# Substitutions in a minibinder against a Rhodobacterales ATP-grasp protein

The target was a sugar-transfer associated ATP-grasp domain-containing protein from Rhodobacterales.

Target sequence: MSIDKYASALATVRMVNLVRENDVFCPMAVIKLPQGENIADAFWRPGNIACSINVESGKIETVTRRADMEVEFLEDHPETDGLMGLQLPFWKELIEINDLAARTFAPIRYQSTDIAITDAGPIMVELNYGGGFDLPQYASGKGMLTPEVRKFFEGFGYDFDAQPKKKGWFFGRR

Starting binder sequence: MTDEEILKIIDEVAEDDFGLNLSEKNKDFRLEIVNAIKFFEGIADKPESVRELARDYLRQFMSLLR

Here is the predicted structure of the unmutated complex.
Amino acid sequence: MSIDKYASALATVRMVNLVRENDVFCPMAVIKLPQGENIADAFWRPGNIACSINVESGKIETVTRRADMEVEFLEDHPETDGLMGLQLPFWKELIEINDLAARTFAPIRYQSTDIAITDAGPIMVELNYGGGFDLPQYASGKGMLTPEVRKFFEGFGYDFDAQPKKKGWFFGRR
Amino acid sequence: MTDEEILKIIDEVAEDDFGLNLSEKNKDFRLEIVNAIKFFEGIADKPESVRELARDYLRQFMSLLR
């Protein structure tokens, strides 16, 4: 597979799924590419590569690397050219199995999936409740709270404009 | 655990950890989190496990707000 030369272990795609009444909306996707001796699904370890994916085309749009306390945006894979803009294999099949899984677990309205890309096609590895929003935002350098994502949560009565004081706001986990 | 017990934990975590005051007008949003936790209840049948799952769920949501 064309992706194998960019990773030391099995590559996995994270899809963000927002399950609506009649469809599944996927605002962002990211692929994790383990490097060196690192194991799959460990992007937050130094040296690992994550790439934002154009959801419609399956093409890589960013190449990022986990450094100490931050994410580095690179022009391409640091050791092997051709990762930036690469068409991921089996992208249509990956979208199909993701849609099926997301609909199967529809009681979980915001979720993420981890899908391995193998020589035999995509394999569903895990479906996670809770969205998995942070990695795609870091890997793309973009916030995910677009008008369409906002509308999704407003459908459940969340009022983004009525947020209380944000002073002292922090997350203890990164 | 009952739905009401899980809701109480969700509201506590939202307030205590994130400064987020959920109300009755957020009922569908609060219930979405209950349903997500209960869907994976095999790993979340203790109050402390439910609190941990609620924290993780809300932390991901709050990352949208930055």
């Amino acid at each position: 597979m064309s992706i194998d030369k960019y990773a030391s272990a099995l590559a996995t795609v994270r899809m963000v799924n927002l399950v609506r009444e009649n469809d599944v909306f996927c605002p962002m996707a990211v692929i994790k590419l383990p490097q060196g001796e690192n194991i799959a699904d460990a992007f937050w370890r130094p040296g690992n590569i994550a790439c934002s994916i154009n959801v419609e085309s399956g093409k890589i749009e960013t190449v990022t690397r986990r450094a100490d306390m931050e994410v580095e945006f690179l022009e391409d894979h640091p050791e092997t050219d051709g990762l930036m803009g690469l068409q991921l294999p089996f992208w249509k099949e990956l979208i199909e199995i993701n849609d099926l899984a997301a609909r199967t677990f529809a009681p979980i309205r915001y979720q993420s999936t981890d899908i391995a890309i193998t020589d035999a096609g995509p394999i569903m590895v895990e479906l996670n409740y809770g969205g998995g929003f942070d990695l795609p935002q870091y890997a793309s350098g973009k916030g995910m709270l677009t008008p369409e994502v906002r509308k999704f949560f407003e459908g459940f009565g969340y009022d983004f404009d009525a947020q209380p004081k944000k002073k002292g706001w922090f997350f203890g986990r990164r | 655990m009952t739905d009401e017990e899980i809701l109480k934990i969700i509201d506590e975590v939202a307030e205590d950890d994130f400064g987020l005051n959920l109300s009755e007008k957020n009922k569908d949003f609060r219930l979405e989190i209950v349903n997500a936790i209960k869907f994976f209840e095999g790993i979340a049948d203790k109050p402390e496990s439910v609190r941990e799952l609620a924290r993780d769920y809300l932390r991901q949501f709050m990352s949208l707000l930055r």

Every structure and every effect on binding described here was computed, not measured.

## p.Phe29Ile + p.Phe61Met

In the starting binder, Phe29 of helix 2 lay against target Phe156 and Tyr158, sharing a backbone hydrogen bond with the former. Phe61 of helix 3 sat among target Tyr110, Phe153, Tyr158 and Phe160. With both replaced, predicted affinity decreased, and the starting design remained the current lead. No reliable pose emerged; isoleucine and methionine may have filled this aromatic patch less well than flat rings.

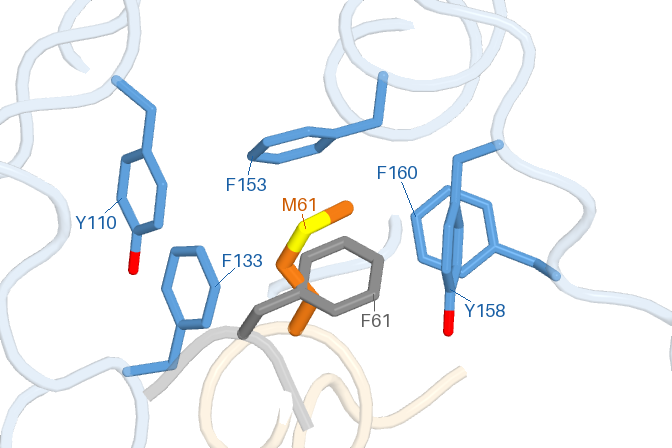
The p.Phe61Met substitution, old side chain gray and new orange, with target Tyr110, Phe153, Tyr158 and Phe160 in blue. In every panel, a dashed line is a polar contact in that particular model; the text counts only contacts that most of the models share.

## p.Asn21Asp + p.Glu32Asn

Binder loop residue Asn21 had no steady partner, while Glu32 of helix 2 rested on target Arg109. The predicted effect was positive, and this design became the current lead. Asp21 stayed free, but Asn32 lay against target Phe156 and hydrogen-bonded to its backbone. An amide can donate a hydrogen bond where a carboxylate cannot, a plausible advantage, although the substitutions were not separated.

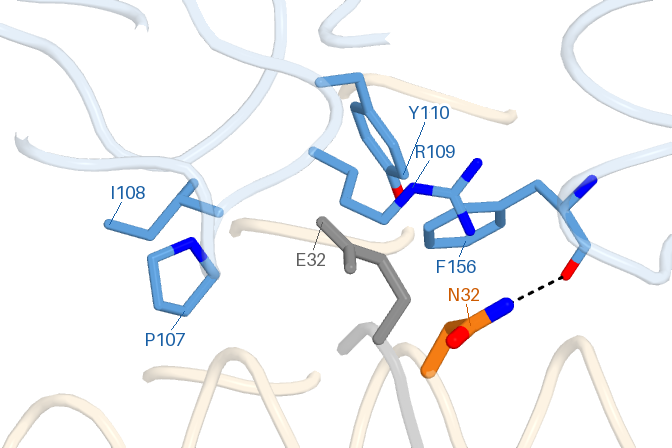
Binder p.Glu32Asn beside target Arg109 and Phe156.

## p.Asn32Trp + p.Ile37Val + p.Phe39Trp + p.Gln60Ser

On binder helix 2, Asn32 held target Phe156, Ile37 had no steady contact, and Phe39 covered target Phe105, Pro107 and Ile108. Gln60 of helix 3 hydrogen-bonded to the target backbone at Gly132 and Phe133. Predicted affinity decreased sharply, and the design was dropped. Both tryptophans found target surface, but Trp32 lacked the backbone bond, and Ser60 bonded to target Gly130 instead. Extra bulk apparently could not make up for the disturbed hydrogen bonds.

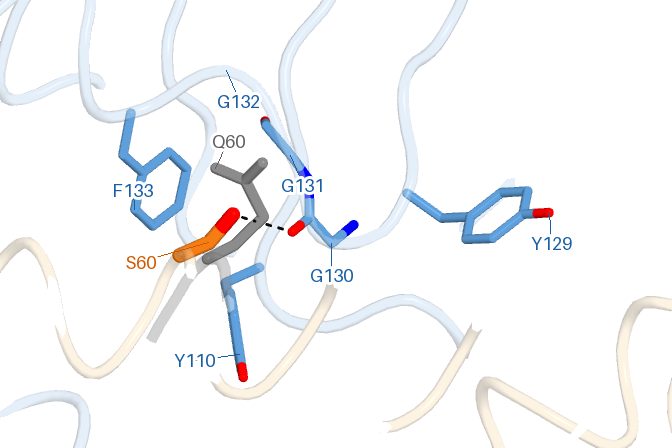
Binder p.Gln60Ser against target Tyr129 through Phe133.

## p.Ile33Asn + p.Phe61Val

Ile33 of binder helix 2 grazed target Phe156, and Phe61 nestled against target Tyr110, Phe153 and Tyr158. The pair was predicted to be severely damaging and was not kept. The binder could not be placed with confidence. Valine was probably too short for the aromatic cluster, and asparagine too polar for its edge.

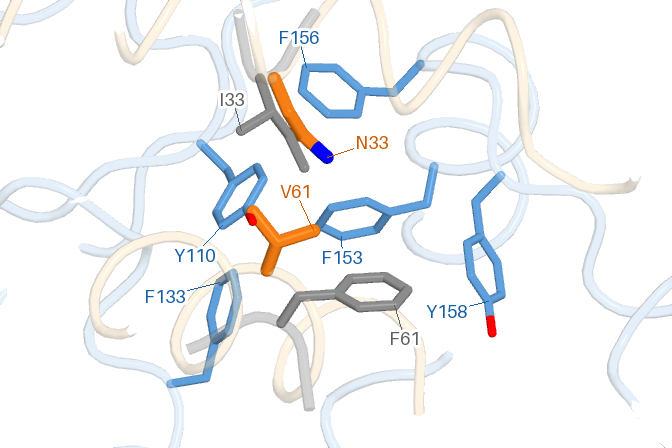
Binder p.Ile33Asn + p.Phe61Val, laid onto the earlier pose, near target Tyr110, Phe153, Phe156 and Tyr158.

## p.Glu15Phe + p.Ser23Gly

Neither Glu15 in binder helix 1 nor Ser23 in the following loop touched the target consistently. Predicted affinity increased, and both substitutions entered the current lead. The new residues also stayed off the target, while binder Gln60 traded a hydrogen bond to the backbone of target Phe133 for one to that of Tyr110. Direct contacts did not explain the gain.

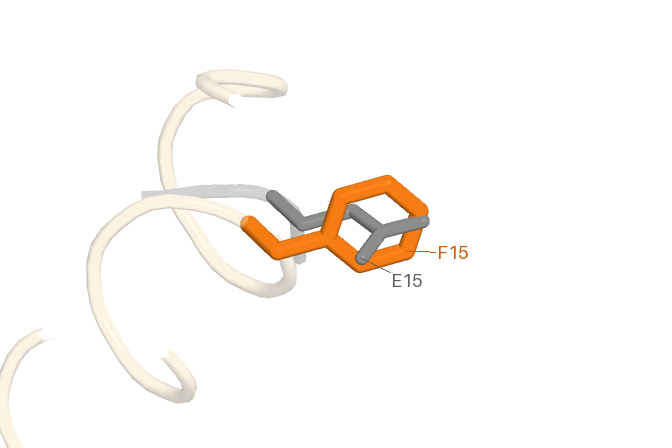
Binder p.Glu15Phe, with no target residue close enough to draw.

## p.Asp17Glu + p.Lys27Leu + p.Asp28Glu + p.Glu48Tyr

Of these binder residues, only Asp28 in helix 2 reached the target, brushing Phe156 and Gly157. Asp17 in helix 1, Lys27 in helix 2 and Glu48 in a loop had no lasting contacts. The set was predicted to be advantageous and was carried forward. Glu28 settled on target Gly157, and binder Ile43 met target Phe105. Glutamate's longer reach may have helped, but no substitution could be credited alone.

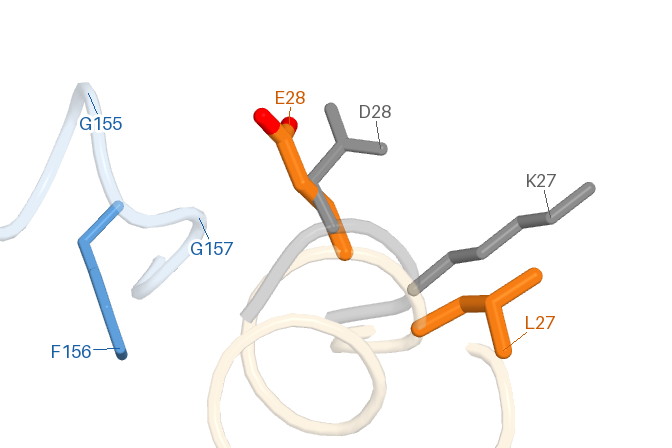
Binder p.Lys27Leu + p.Asp28Glu near target Gly155, Phe156 and Gly157.

## p.Glu17Arg + p.Asn26Ile

Binder Glu17 lay off the interface, and loop residue Asn26 skimmed target Gly157, Tyr158, Asp159 and Gln163. The predicted effect was strongly negative, so the current lead stood. No dependable pose was found. Isoleucine may have removed a polar group suited to the target's loop, or disturbed the entry into binder helix 2.

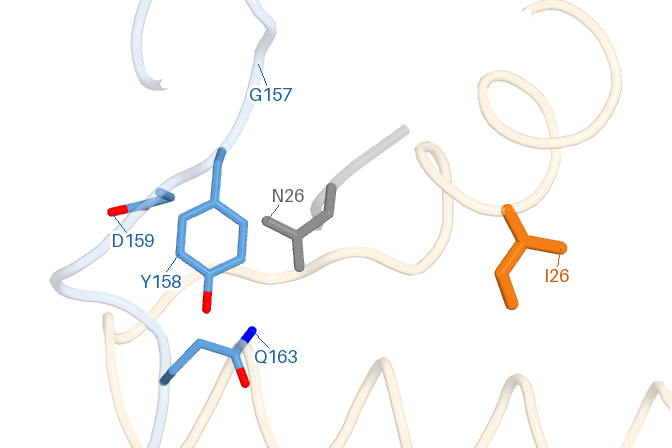
Binder p.Asn26Ile, superposed on the earlier pose, near target Gly157, Tyr158, Asp159 and Gln163.

## p.Ile37Val + p.Arg66Lys

Binder Ile37 lightly touched target Tyr129, and the terminal Arg66 formed a salt bridge with target Asp134. Predicted affinity decreased, and neither substitution was retained. Val37 kept the light contact, while Lys66 hydrogen-bonded to target Tyr138 instead of pairing with Asp134. Either the lost bridge or looser packing around the smaller valine could have been responsible.

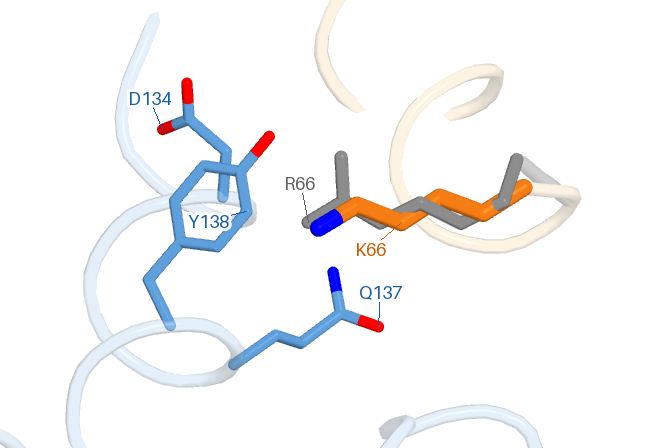
Binder p.Arg66Lys with target Asp134, Gln137 and Tyr138.

## p.Phe29Met + p.Ser63Thr

Binder Phe29 lay across target Phe156, Gly157 and Tyr158, and the backbone of Ser63 in helix 3 hydrogen-bonded to target Gln137. A large decrease in predicted affinity ruled this design out. Its pose was uncertain. Losing the ring at position 29 was again a suspect, though β-branched threonine might also have strained the helix.

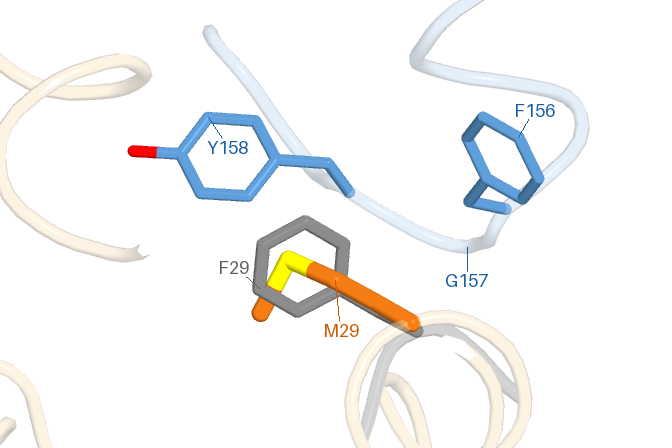
Binder p.Phe29Met over target Phe156, Gly157 and Tyr158.

## p.Asn32Asp + p.Ser63Glu

Binder Asn32 bonded to the backbone of target Phe156, and Ser63 to target Gln137. Making both acidic was predicted to be highly damaging, and the current lead was unchanged. No trustworthy contacts could be read. Aspartate has asparagine's shape but lacks its donor group, and Glu63 might have been repelled by target Asp134.

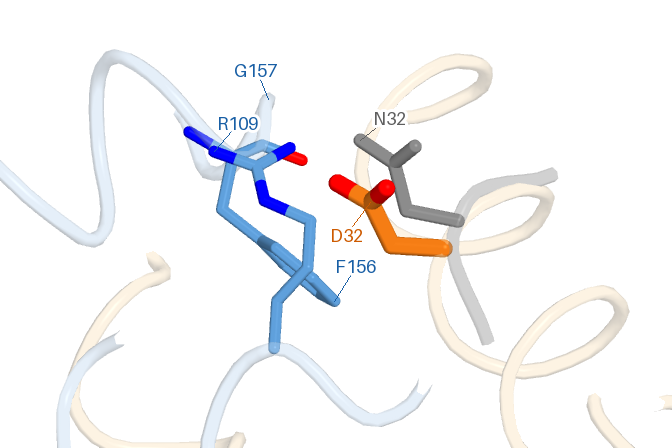
Binder p.Asn32Asp, laid onto the earlier pose, beside target Arg109, Phe156 and Gly157.

## p.Ala36Ser + p.Arg66Lys

Ala36 of binder helix 2 just reached target Pro107, Ile108 and Tyr129, while Arg66 paired with target Asp134. Predicted affinity decreased steeply, and the design was set aside. Ser36 leaned on Tyr129, and binder Leu20, Glu28 and Phe29 lost contacts around target Gly157 and Tyr158. Lys66 kept the salt bridge this time, so a hydroxyl in a hydrophobic spot was a plausible cause, though lysine was not cleared.

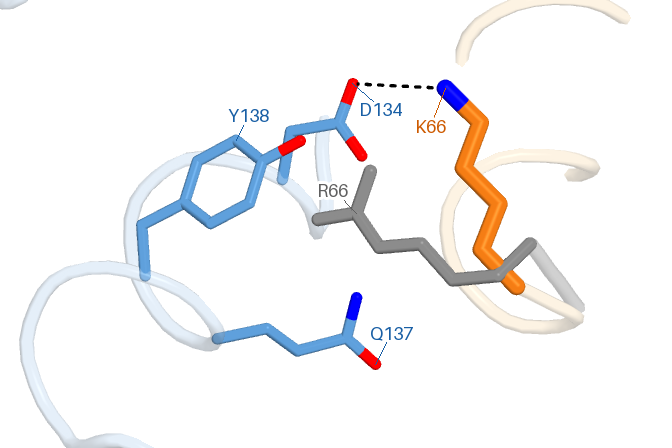
Target Asp134, Gln137 and Tyr138 around binder p.Arg66Lys.

## p.Phe18Gln + p.Leu22Lys

Phe18 of binder helix 1 and loop residue Leu22 made glancing contact with target Trp169 and Tyr158, respectively. The predicted effect was strongly negative, and the pair was discarded. Neither new residue held a contact, and the binder adopted a different pose. The hydrophobic originals may have supported the binder's own fold.

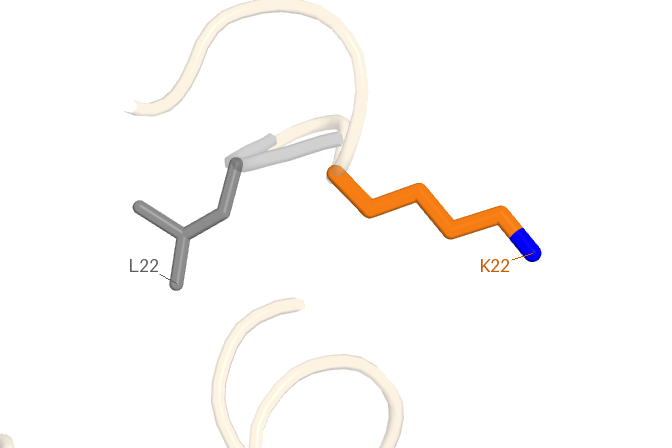
Binder p.Leu22Lys, with the old binder laid onto the new pose and no target residue near enough to draw.

## p.Asn32Glu + p.Leu64Phe

Binder Asn32 engaged target Phe156, and Leu64 of helix 3 fitted among target Phe133, Met144 and Phe153. These substitutions were predicted to be very damaging and went no further. The model gave no convincing pose. Phenylalanine may have crowded the leucine's pocket, while glutamate, though present in the starting interface, lacked asparagine's donor.

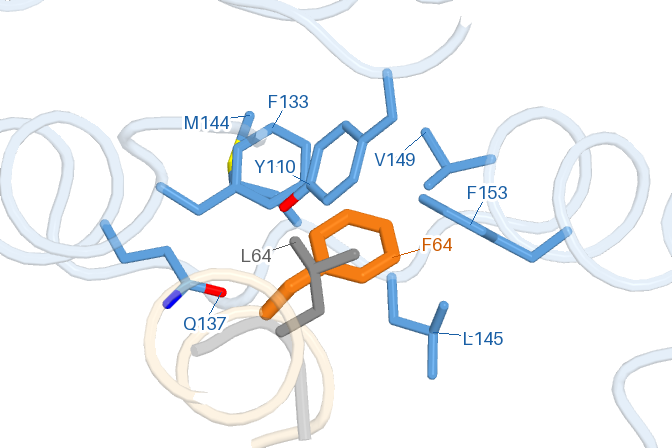
Binder p.Leu64Phe among target Phe133, Met144, Leu145 and Phe153.

## p.Phe61Lys + p.Arg66Lys

Binder Phe61 occupied the cluster of target Tyr110, Phe153 and Tyr158, and Arg66 bridged to target Asp134. Predicted affinity decreased greatly, leaving the current lead in place. The complex was not reliably modelled. Burying a charge among those rings was probably costly, consistent with the earlier designs that gave up Phe61.

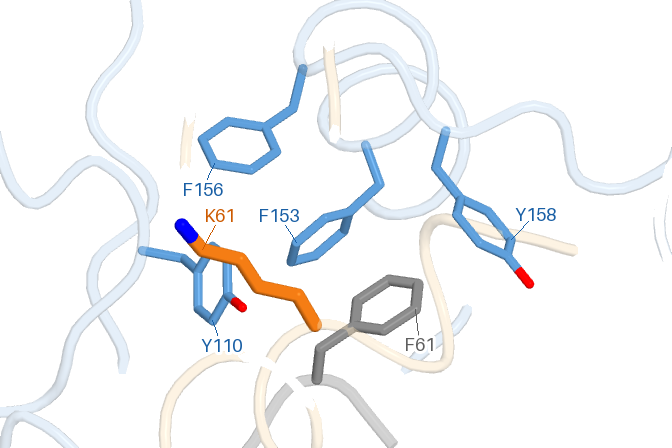
Binder p.Phe61Lys, superposed on the earlier pose, among target Tyr110, Phe153, Phe156 and Tyr158.

## p.Phe15Glu + p.Phe39Val

Binder Phe15 had no steady partner, whereas Phe39 spanned target Phe105, Pro107 and Ile108. The predicted effect was negative, and both phenylalanines stayed. Val39 still touched Pro107 and Ile108 but fell short of Phe105. That lost reach offered one explanation; undoing part of an earlier favorable pair at position 15 offered another.

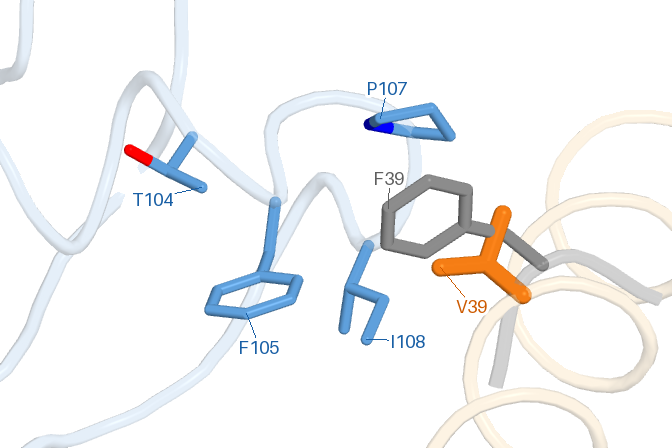
Binder p.Phe39Val facing target Phe105, Pro107 and Ile108.

## p.Leu7Ile + p.Leu65Met

Leu7 of binder helix 1 had no regular target contact, and Leu65 of helix 3 rested on target Phe160. Predicted affinity increased, making this design the current lead. Ile7 remained off the interface, while Met65 kept Phe160 and also reached target Leu145. The longer, flexible side chain probably suited this hydrophobic edge, although Ile7 could have contributed indirectly.

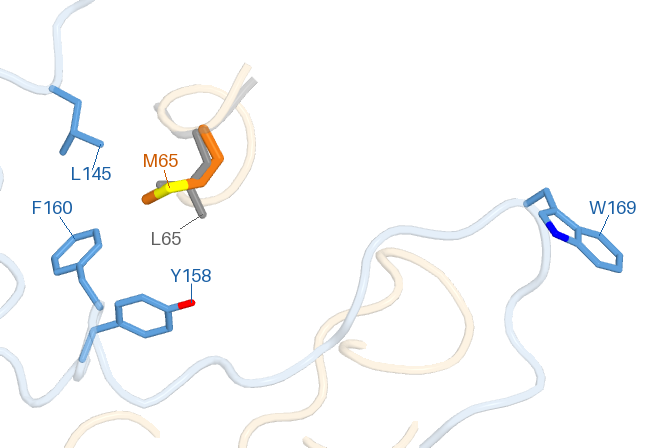
Binder p.Leu65Met near target Leu145, Tyr158, Phe160 and Trp169.

## p.Asn35Glu + p.Phe40Lys

On binder helix 2, Asn35 grazed target Pro107, and Phe40 pressed against target Ile108 and Tyr129. The combination was predicted to be severely damaging and was rejected. Glu35 remained marginal, Lys40 kept Tyr129 but lost Ile108, and contacts shifted around target Phe156 through Tyr158. Lysine was likely a poor cover for this hydrophobic surface.

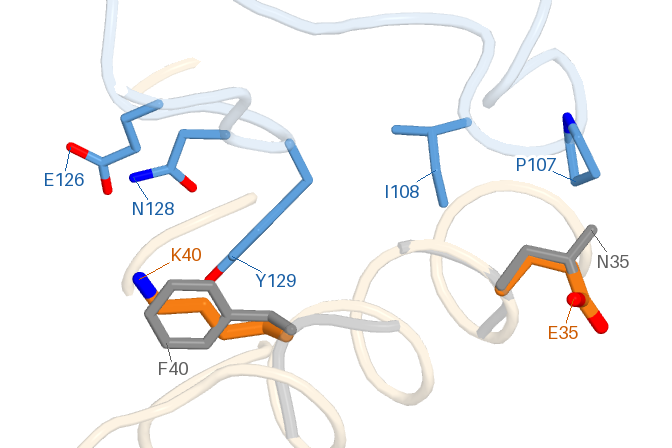
Binder p.Asn35Glu + p.Phe40Lys, with the old binder laid onto the new pose, near target Pro107, Ile108 and Tyr129.

## p.Arg30Met + p.Phe40Lys

Arg30 of binder helix 2 had no persistent contact, while Phe40 covered target Ile108 and Tyr129. Predicted affinity decreased sharply, and the current lead was retained. No pose could be trusted. A second large loss with Lys40 pointed toward the missing ring, although that substitution was never tested alone.

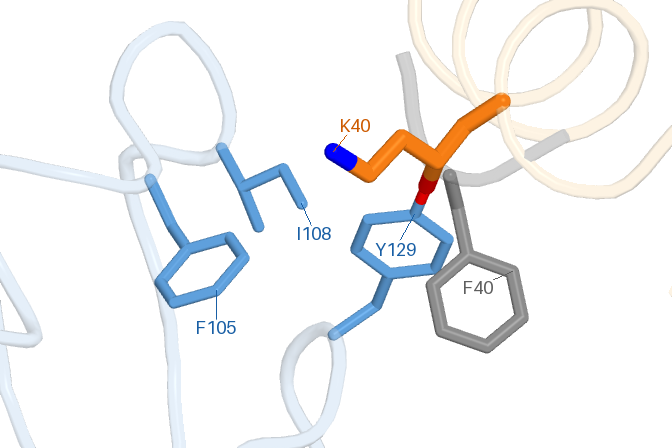
Binder p.Phe40Lys beside target Phe105, Ile108 and Tyr129.

## The final design

The best design carried p.Leu7Ile + p.Glu15Phe + p.Asp17Glu + p.Asn21Asp + p.Ser23Gly + p.Lys27Leu + p.Asp28Glu + p.Glu32Asn + p.Glu48Tyr + p.Leu65Met. Its predicted affinity was far above that of the start, and its interface was modelled with confidence.

Final binder sequence: MTDEEIIKIIDEVAFDEFGLDLGEKNLEFRLNIVNAIKFFEGIADKPYSVRELARDYLRQFMSLMR

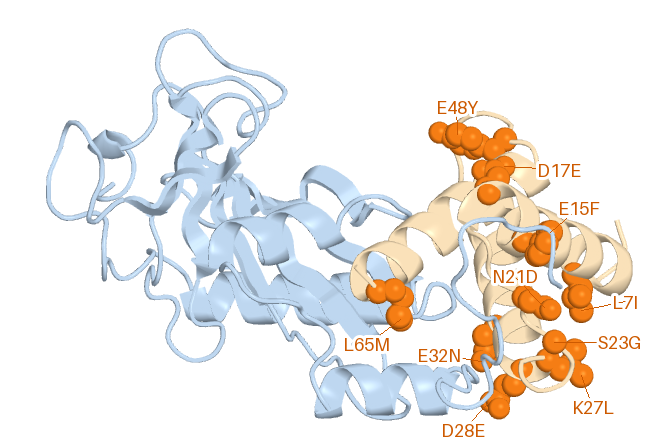
The final complex, target pale blue and binder pale orange, with side chains that differ from the start as orange spheres.

## What the predictions favored

The predictions favored aromatic side chains on the target's hydrophobic patches: binder Phe29 on target Phe156 through Tyr158, Phe61 among target Tyr110, Phe153 and Tyr158, and Phe39 and Phe40 over target Phe105, Pro107, Ile108 and Tyr129. Around them, the preferred binder residues were a small Ala36, an aliphatic Leu64 and a flexible Met65.

The favored polar contacts mostly addressed the target's backbone: binder Asn26 at target Asp159, Asn32 at target Phe156, Tyr57 (never varied) at target Arg109 and Tyr110, and Gln60 along the target's glycine-rich loop.

Because substitutions always came in groups, these preferences remained inferences. The predictions argued against shrinking or charging the interface phenylalanines, replacing the amides at binder positions 26, 32 and 60, enlarging Leu64, or making Phe18, Leu22 or Ala36 polar.